The target is a PEP-utilising enzyme mobile domain-containing protein from the Terrabacteria group, possibly just one domain of it. The site combines helices and loops, with hydrophobic residues alongside polar ones.

Target sequence: MPVRAEQQTGNTIKGLGASPGRVTATARVLRGPEDFGQMKQGDVLVAAITTPAWTPLFALAAAVVTDVGGPLSHSSIVAREYGVPAVLGTGVATHRIHSGDVITVDGSGGVVTLP

Starting binder, a 126-residue nanobody: QVQLQESGGGLVMTGGSLRLSCAVSGRTSSIILMAWFRQAPGKEREFVSGMLWDVGVTYSADSVKDRFTISRDKTKNTVYLQMNSLKPEDTAVYYCAAGTTRGYVRMDDPETYDYWGQGTQVTVSS

Structure prediction before any mutation:
Amino acid sequence: MPVRAEQQTGNTIKGLGASPGRVTATARVLRGPEDFGQMKQGDVLVAAITTPAWTPLFALAAAVVTDVGGPLSHSSIVAREYGVPAVLGTGVATHRIHSGDVITVDGSGGVVTLP
Amino acid sequence: QVQLQESGGGLVMTGGSLRLSCAVSGRTSSIILMAWFRQAPGKEREFVSGMLWDVGVTYSADSVKDRFTISRDKTKNTVYLQMNSLKPEDTAVYYCAAGTTRGYVRMDDPETYDYWGQGTQVTVSS
Repeated sequence: MPVRAEQQTGNTIKGLGASPGRVTATARVLRGPEDFGQMKQGDVLVAAITTPAWTPLFALAAAVVTDVGGPLSHSSIVAREYGVPAVLGTGVATHRIHSGDVITVDGSGGVVTLP
Repeated sequence: QVQLQESGGGLVMTGGSLRLSCAVSGRTSSIILMAWFRQAPGKEREFVSGMLWDVGVTYSADSVKDRFTISRDKTKNTVYLQMNSLKPEDTAVYYCAAGTTRGYVRMDDPETYDYWGQGTQVTVSS
């Protein structure tokens, strides 16, 4: 029996709704600073985890989705400060989402909808 | 609290190149975004190219993306616009702009930018 199977199947991903709002936009999966140049204004920033070095990218991000992150994480704090919708701590976002995918991020509900 | 001074404009022939400079002074640690805009007579101010100051992520308008490159030298607090393959339609006053507002912004929106230089004239002749 897969643990949390409803979070790992179908076209949705669940996580912590860390910052409210709903947006549909192109995903950009960034692995680290070497990928920052791929980010475009209005992309959904998708990462395993963010740190202070990532803060400038939040100015361009229509939403943020992470594998790791809780209520006091860097992603959570900055997303709320910037007013950017965020779904964090999904465990699977960087594996289920590919750069170029059009996804819907519901930061209020803690749900990401895949194509 | 941020001052911007453009230089490097002038007259250049079609097909030529020009590099604009924007000297940045004052409270530069507050800068999040830098951009170049341009305005031809009788037209609205148009976004040309912009960048996140700290991480060097850039974005250029489609009309110039293959010909113009924004860059910076943080040790000199200077932003550049390298303009290649210039055309008469590139003739305009070019402005350097700085944005300091924290939060999600649109890089191509002039209202994003809090500080503006005086502009430098670029004239491309046949």

All structures and changes in binding here come from computation, not measurement. Numbering is sequential along each chain and follows no antibody scheme. Each mutant is made from the running best, initially the starting nanobody.

## Mutant 1: G103M

Would you expect G103M, in CDR3, to loosen the nanobody's hold?

Prediction: Yes, it loosens greatly. Gly103 only grazes the target's Ala59 and Tyr82, yet with methionine the binder cannot be placed reliably. Those faint contacts do not explain the loss.

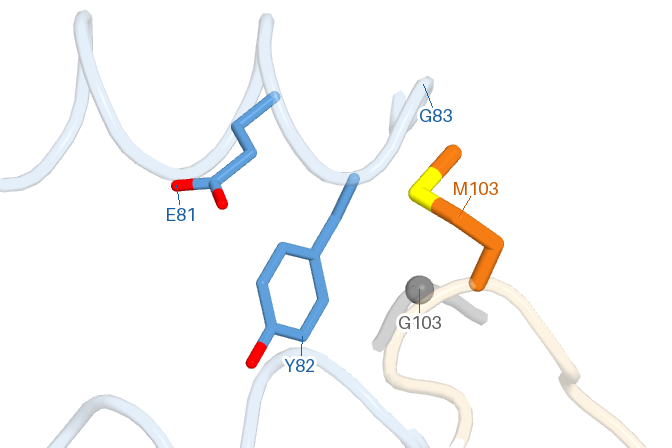
G103M laid onto the earlier pose, with the old residue gray, the new one orange, and target Glu81, Tyr82 and Gly83 blue. Each close-up shows one of several predicted models, with close polar atoms joined by dashes; a bond that most other predictions lack is treated as absent in the text.

## Mutant 2: V105H

Does V105H, in CDR3, give the target a stronger predicted partner than the running best?

Prediction: No, a much weaker one. Val105 makes a backbone-to-backbone hydrogen bond with target Ala59, while the mutant has no dependable pose. A bulkier, more polar ring may keep the two backbones apart.

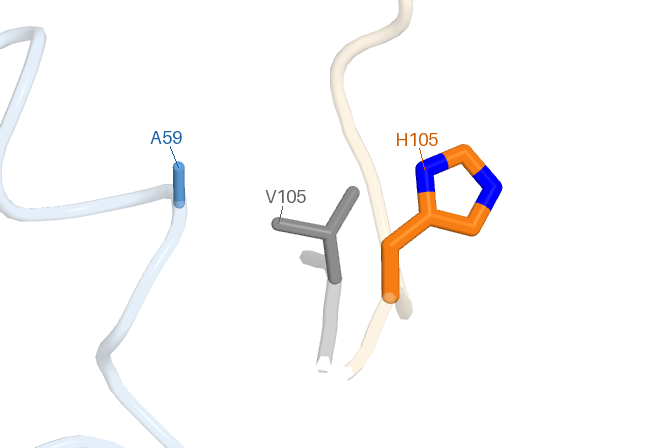
V105H laid onto the earlier pose beside target Ala59.

## Mutant 3: M107L

In predicted binding, is the CDR3 substitution M107L an improvement or a regression?

Prediction: A large regression. Met107 rests against target Leu60 and has a backbone hydrogen bond to target Gln41. Leucine leaves the docking uncertain despite being hydrophobic too, suggesting that methionine's flexible, unbranched shape matters.

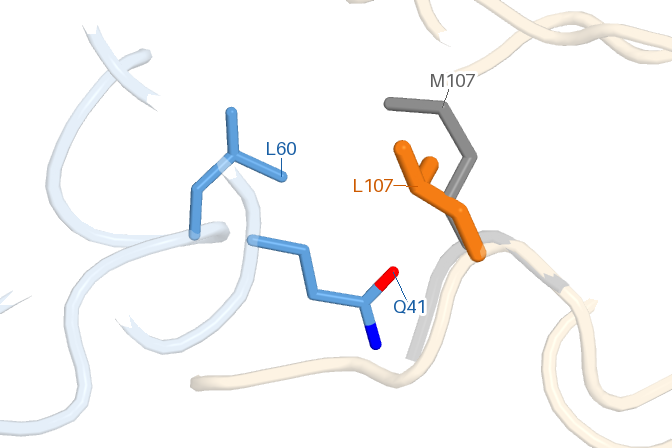
M107L with target Gln41 and Leu60.

## Mutant 4: Y104L

Is Y104L, in CDR3, expected to make this a weaker binder?

Prediction: Yes, far weaker. Tyr104 lies against the target's Leu60, Ala61 and Ala62. With leucine no convincing complex emerges, perhaps because the shorter side chain cannot span that surface.

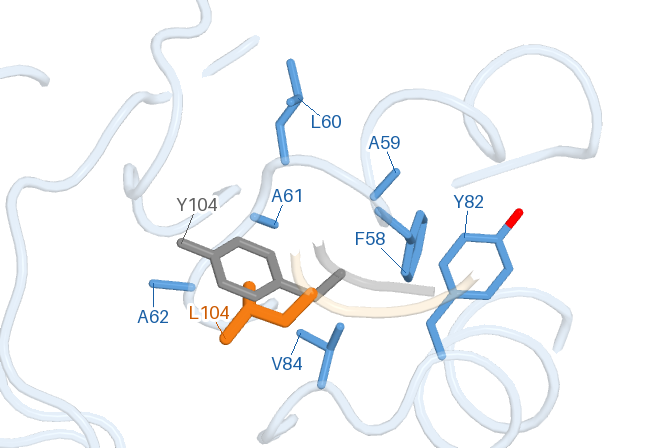
Y104L amid target residues including Leu60, Ala61 and Ala62.

## Mutant 5: R102Y

Claim: the CDR3 mutant R102Y and the running best are predicted to bind about equally. True or false?

Prediction: False; the mutant binds far worse. Arg102 leans on target Tyr82. Tyrosine could in principle stack there, but the pose becomes unreliable, so arginine's charge or reach may be needed.

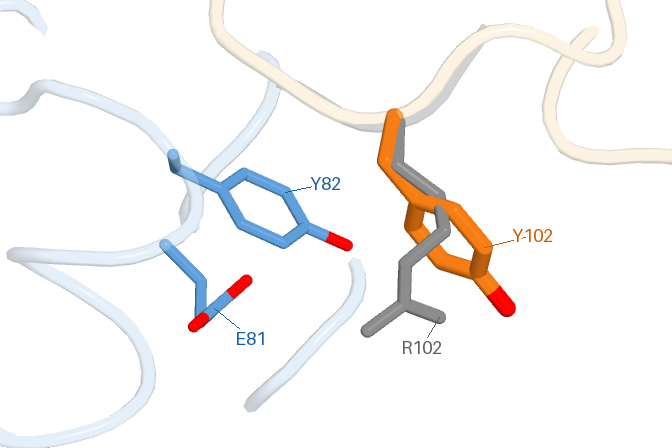
R102Y with target Glu81 and Tyr82.

## Mutant 6: R102M

Does R102M leave the predicted affinity intact?

Prediction: No, it drops sharply. Methionine offers a long, flexible chain to replace arginine's contact with target Tyr82, yet yields no trustworthy pose. This points toward the charged guanidinium group. The starting nanobody is still the running best.

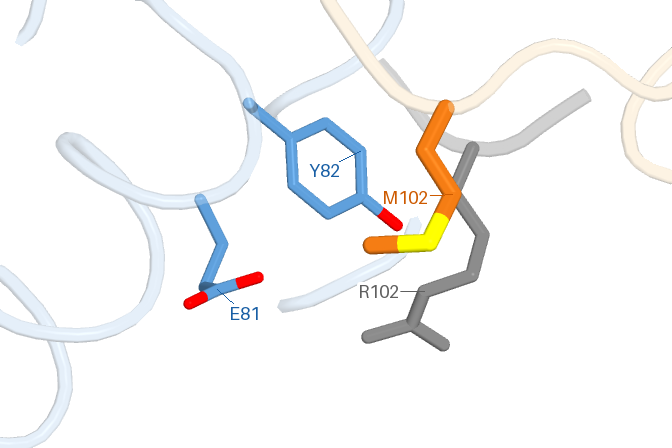
R102M beside target Glu81 and Tyr82.

## Mutant 7: Y104I

Would you expect Y104I to loosen the binder's hold?

Prediction: Yes, it loosens greatly. Tyrosine's packing along target Leu60, Ala61 and Ala62 gives way to an uncertain pose. Like leucine, isoleucine is shorter, branched and without a polar tip, and any of these traits could be responsible.

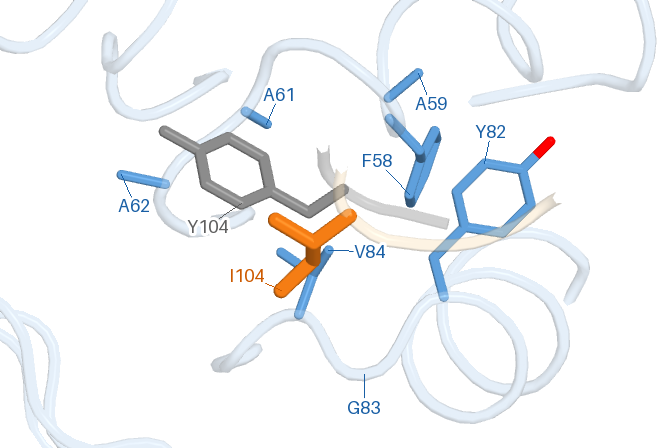
Y104I amid target residues including Ala61, Ala62 and Val84.

## Mutant 8: G103R

Does G103R give the target a stronger predicted partner?

Prediction: Yes, a stronger one. Arg103 packs against target Tyr82, which glycine only brushed, and binder Tyr104 gains a backbone-to-backbone hydrogen bond with that same residue. Since methionine failed here, bulk alone seems insufficient; arginine's cationic end may suit the aromatic ring. G103R is carried forward.

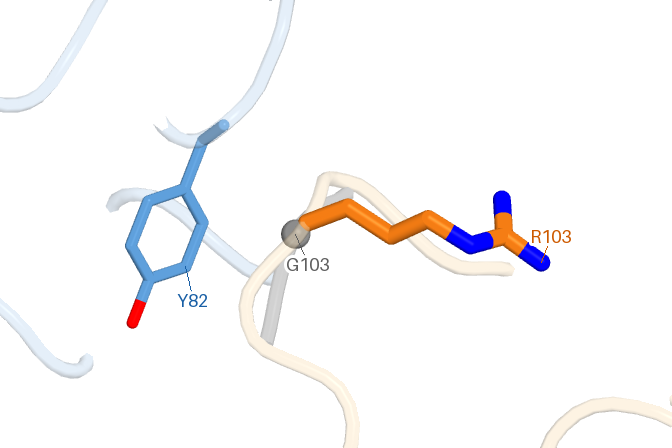
G103R with target Tyr82.

## Mutant 9: Y104K

In predicted binding, is Y104K an improvement or a regression over the running best?

Prediction: An improvement. Lys104 keeps the backbone bond to target Tyr82 and trades packing on target Leu60, Ala61 and Ala62 for Val84. Binder Val105 also settles against target Ala59.

Lysine and tyrosine share length and a polar tip, which may be what leucine and isoleucine lacked, although those two were tried without Arg103. Y104K is kept.

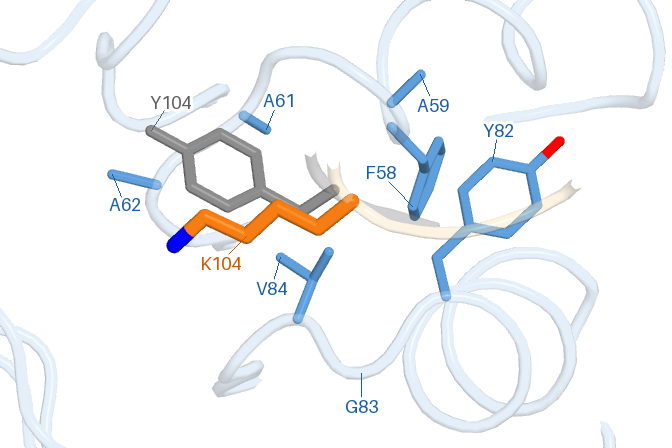
Y104K amid target residues including Ala59, Tyr82 and Val84.

## Mutant 10: I32L

Is I32L, in CDR1, expected to make this a weaker binder?

Prediction: No, binding is essentially unchanged. Ile32 skims target Ala59 and Tyr82, whereas leucine packs against target Pro56 and Ala59. However, binder Arg102 loses the salt bridge to target Glu81 that the running best has by now. Gain and loss may cancel, and Ile32 stays.

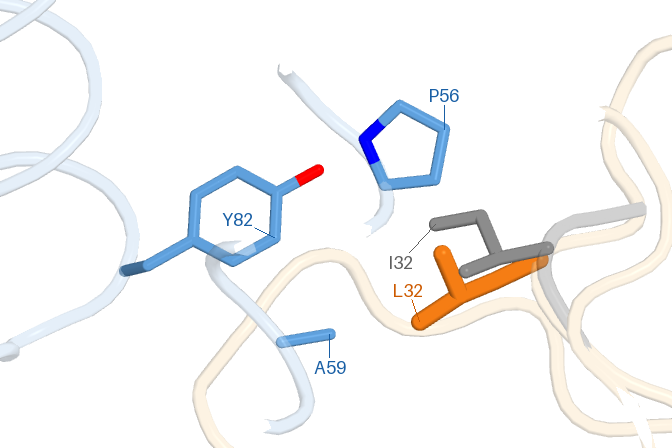
I32L with target Pro56, Ala59 and Tyr82.

## Mutant 11: M107H

Claim: M107H and the running best are predicted to bind about equally. True or false?

Prediction: False; the mutant binds far worse. Met107 now lies against both Gln41 and Leu60 of the target and retains its backbone hydrogen bond. Histidine, like leucine, gives no reliable pose, again suggesting that a slender, pliable chain fits here.

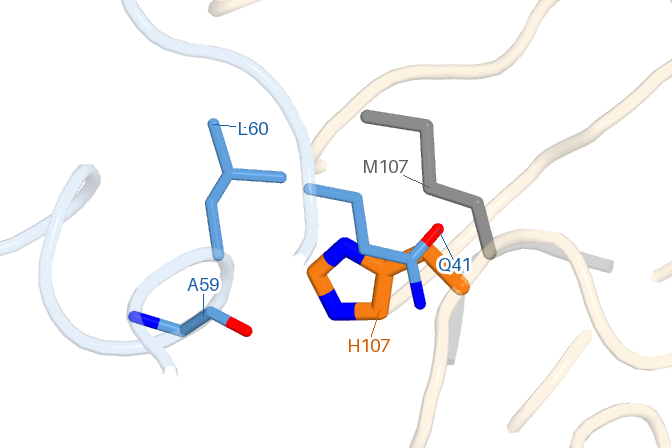
M107H with target Gln41, Ala59 and Leu60.

## Mutant 12: L52V

Does L52V, in CDR2, leave the predicted affinity intact?

Prediction: No, it falls steeply. Leu52 covers the target's hydrophobic Pro56, Leu57 and Leu60. Valine, one carbon smaller, still meets Pro56 and Leu60 but misses Leu57, probably leaving a gap in the packing.

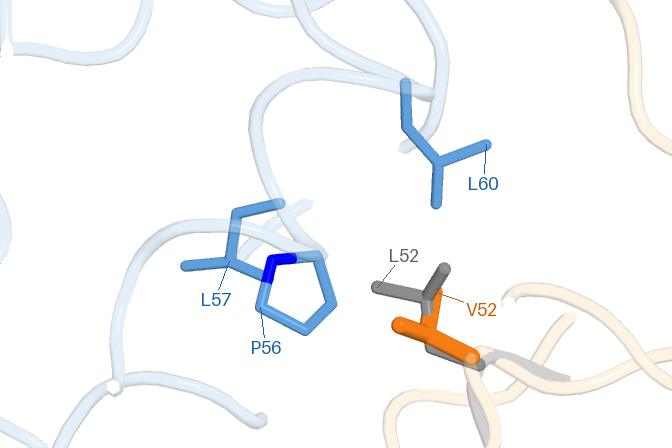
L52V with target Pro56, Leu57 and Leu60.

## Mutant 13: V105E

Would you expect V105E to loosen the binder's hold?

Prediction: Yes, it loosens greatly. Val105 now both packs against target Ala59 and bonds to its backbone, while the glutamate mutant cannot be docked with confidence. Together with histidine's result, this suggests that larger, polar side chains fit poorly here.

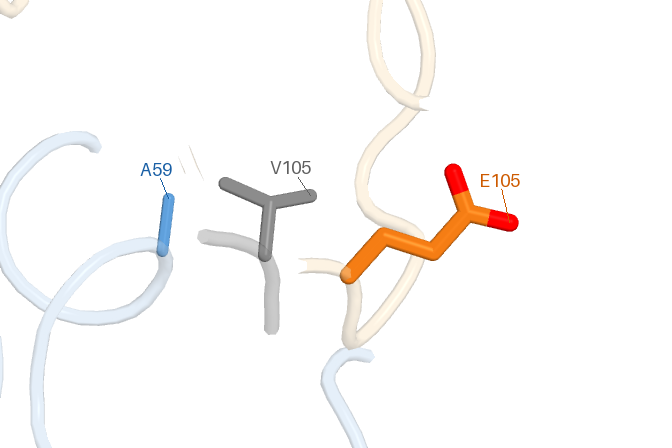
V105E laid onto the earlier pose beside target Ala59.

## Mutant 14: D108E

Does D108E, in CDR3, give the target a stronger predicted partner?

Prediction: Yes, a stronger one. Asp108 scarcely reaches target Gln41, but glutamate hydrogen-bonds to it. The extra methylene probably brings the same acidic group within range. D108E joins the running best.

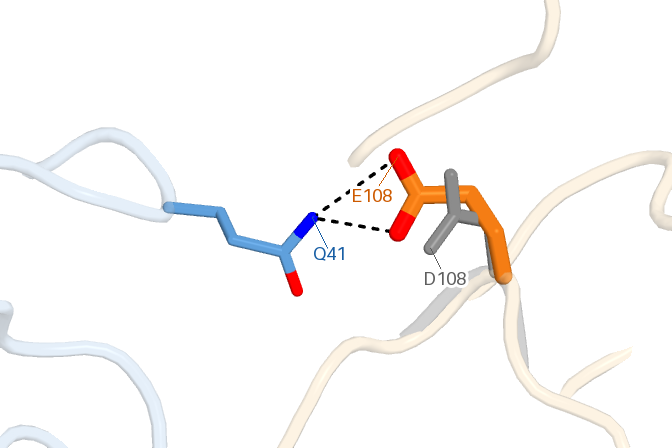
D108E with target Gln41.

## Mutant 15: T101P

In predicted binding, is the CDR3 substitution T101P an improvement or a regression?

Prediction: Neither; it performs on par. Thr101 has no lasting target contact. Proline brushes target Tyr82, while binder Arg102 stops packing against target Glu81. The exchange appears to offer no net benefit, and Thr101 stays.

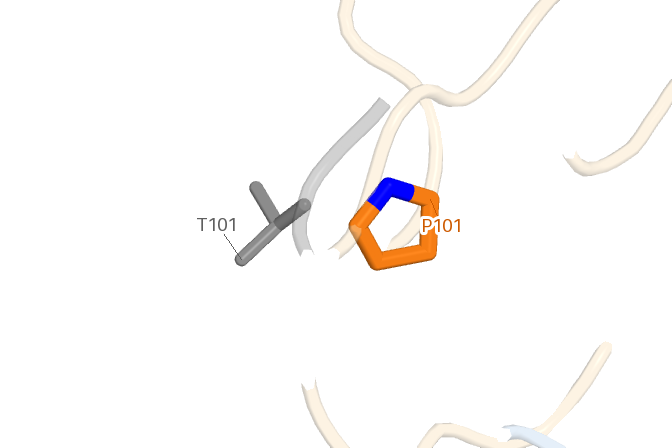
T101P, with no target residue near enough to draw.

## Mutant 16: G56N

Is G56N, in CDR2, expected to make this a weaker binder?

Prediction: No, a stronger one. Binder Gly56 makes no consistent contact, and asparagine only grazes target Gly37. So light a touch does not account for the gain. G56N is carried forward.

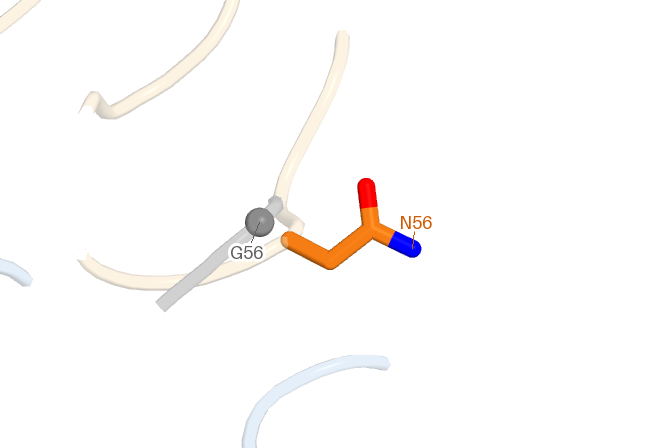
G56N, with no target residue close enough to show.

## Mutant 17: R102N

Claim: R102N and the running best are predicted to bind about equally. True or false?

Prediction: False; the mutant binds far worse. Arg102 packs against target Glu81 and Tyr82 and forms a salt bridge with Glu81. Asparagine keeps the Tyr82 contact but offers Glu81 only a hydrogen bond, and binder Arg106 loses its packing on target Gln41. All three replacements of Arg102 remove the positive charge, a plausible common cause.

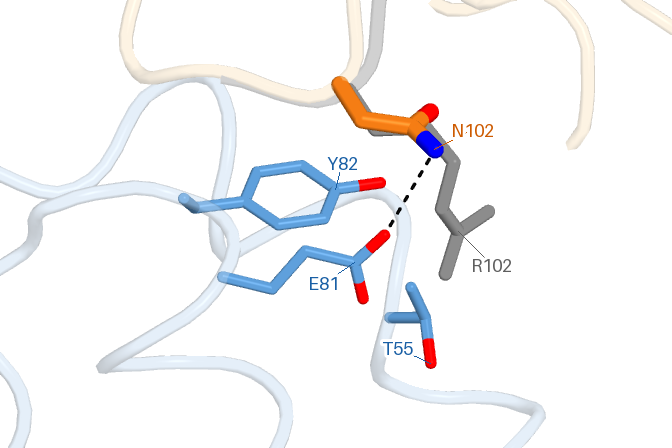
R102N with target Thr55, Glu81 and Tyr82.

## The final design

The overall best carries G56N, G103R, Y104K and D108E. It has a confidently modelled interface and is predicted to bind far better than the starting nanobody.

Final sequence: QVQLQESGGGLVMTGGSLRLSCAVSGRTSSIILMAWFRQAPGKEREFVSGMLWDVNVTYSADSVKDRFTISRDKTKNTVYLQMNSLKPEDTAVYYCAAGTTRRKVRMEDPETYDYWGQGTQVTVSS

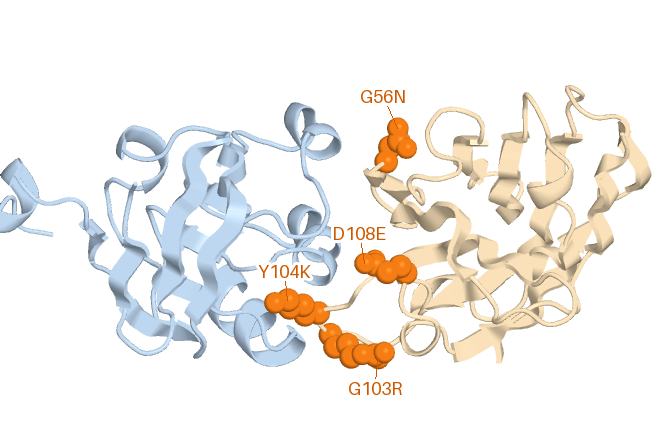
The final complex, with the target pale blue, the binder pale orange and the substituted side chains as orange spheres.

## What this target wants

In CDR2, the predictions favor hydrophobic cover. Leu52 spans target Pro56, Leu57 and Leu60, and shortening it to valine is costly. Binder Val55 meets target Phe36 and Pro56, and binder Val57 meets target Met39 and Leu60, though neither valine was varied. Asparagine is preferred to glycine at binder position 56, for unclear reasons.

In CDR3, they favor long, positive side chains at positions 102 to 104: Arg102 for target Glu81 and Tyr82, Arg103 alongside it, and Lys104 against target Val84. Lys104 and the compact Val105 anchor the loop through backbone bonds to target Tyr82 and Ala59, respectively. Flexible Met107 lies on target Leu60 and Gln41, with the binder's untested Arg106 and hydrogen-bonding Glu108 also engaging Gln41.

The predictions disfavor neutral replacements at binder position 102, methionine at 103, leucine or isoleucine at 104, larger polar residues at 105, and leucine or histidine at 107.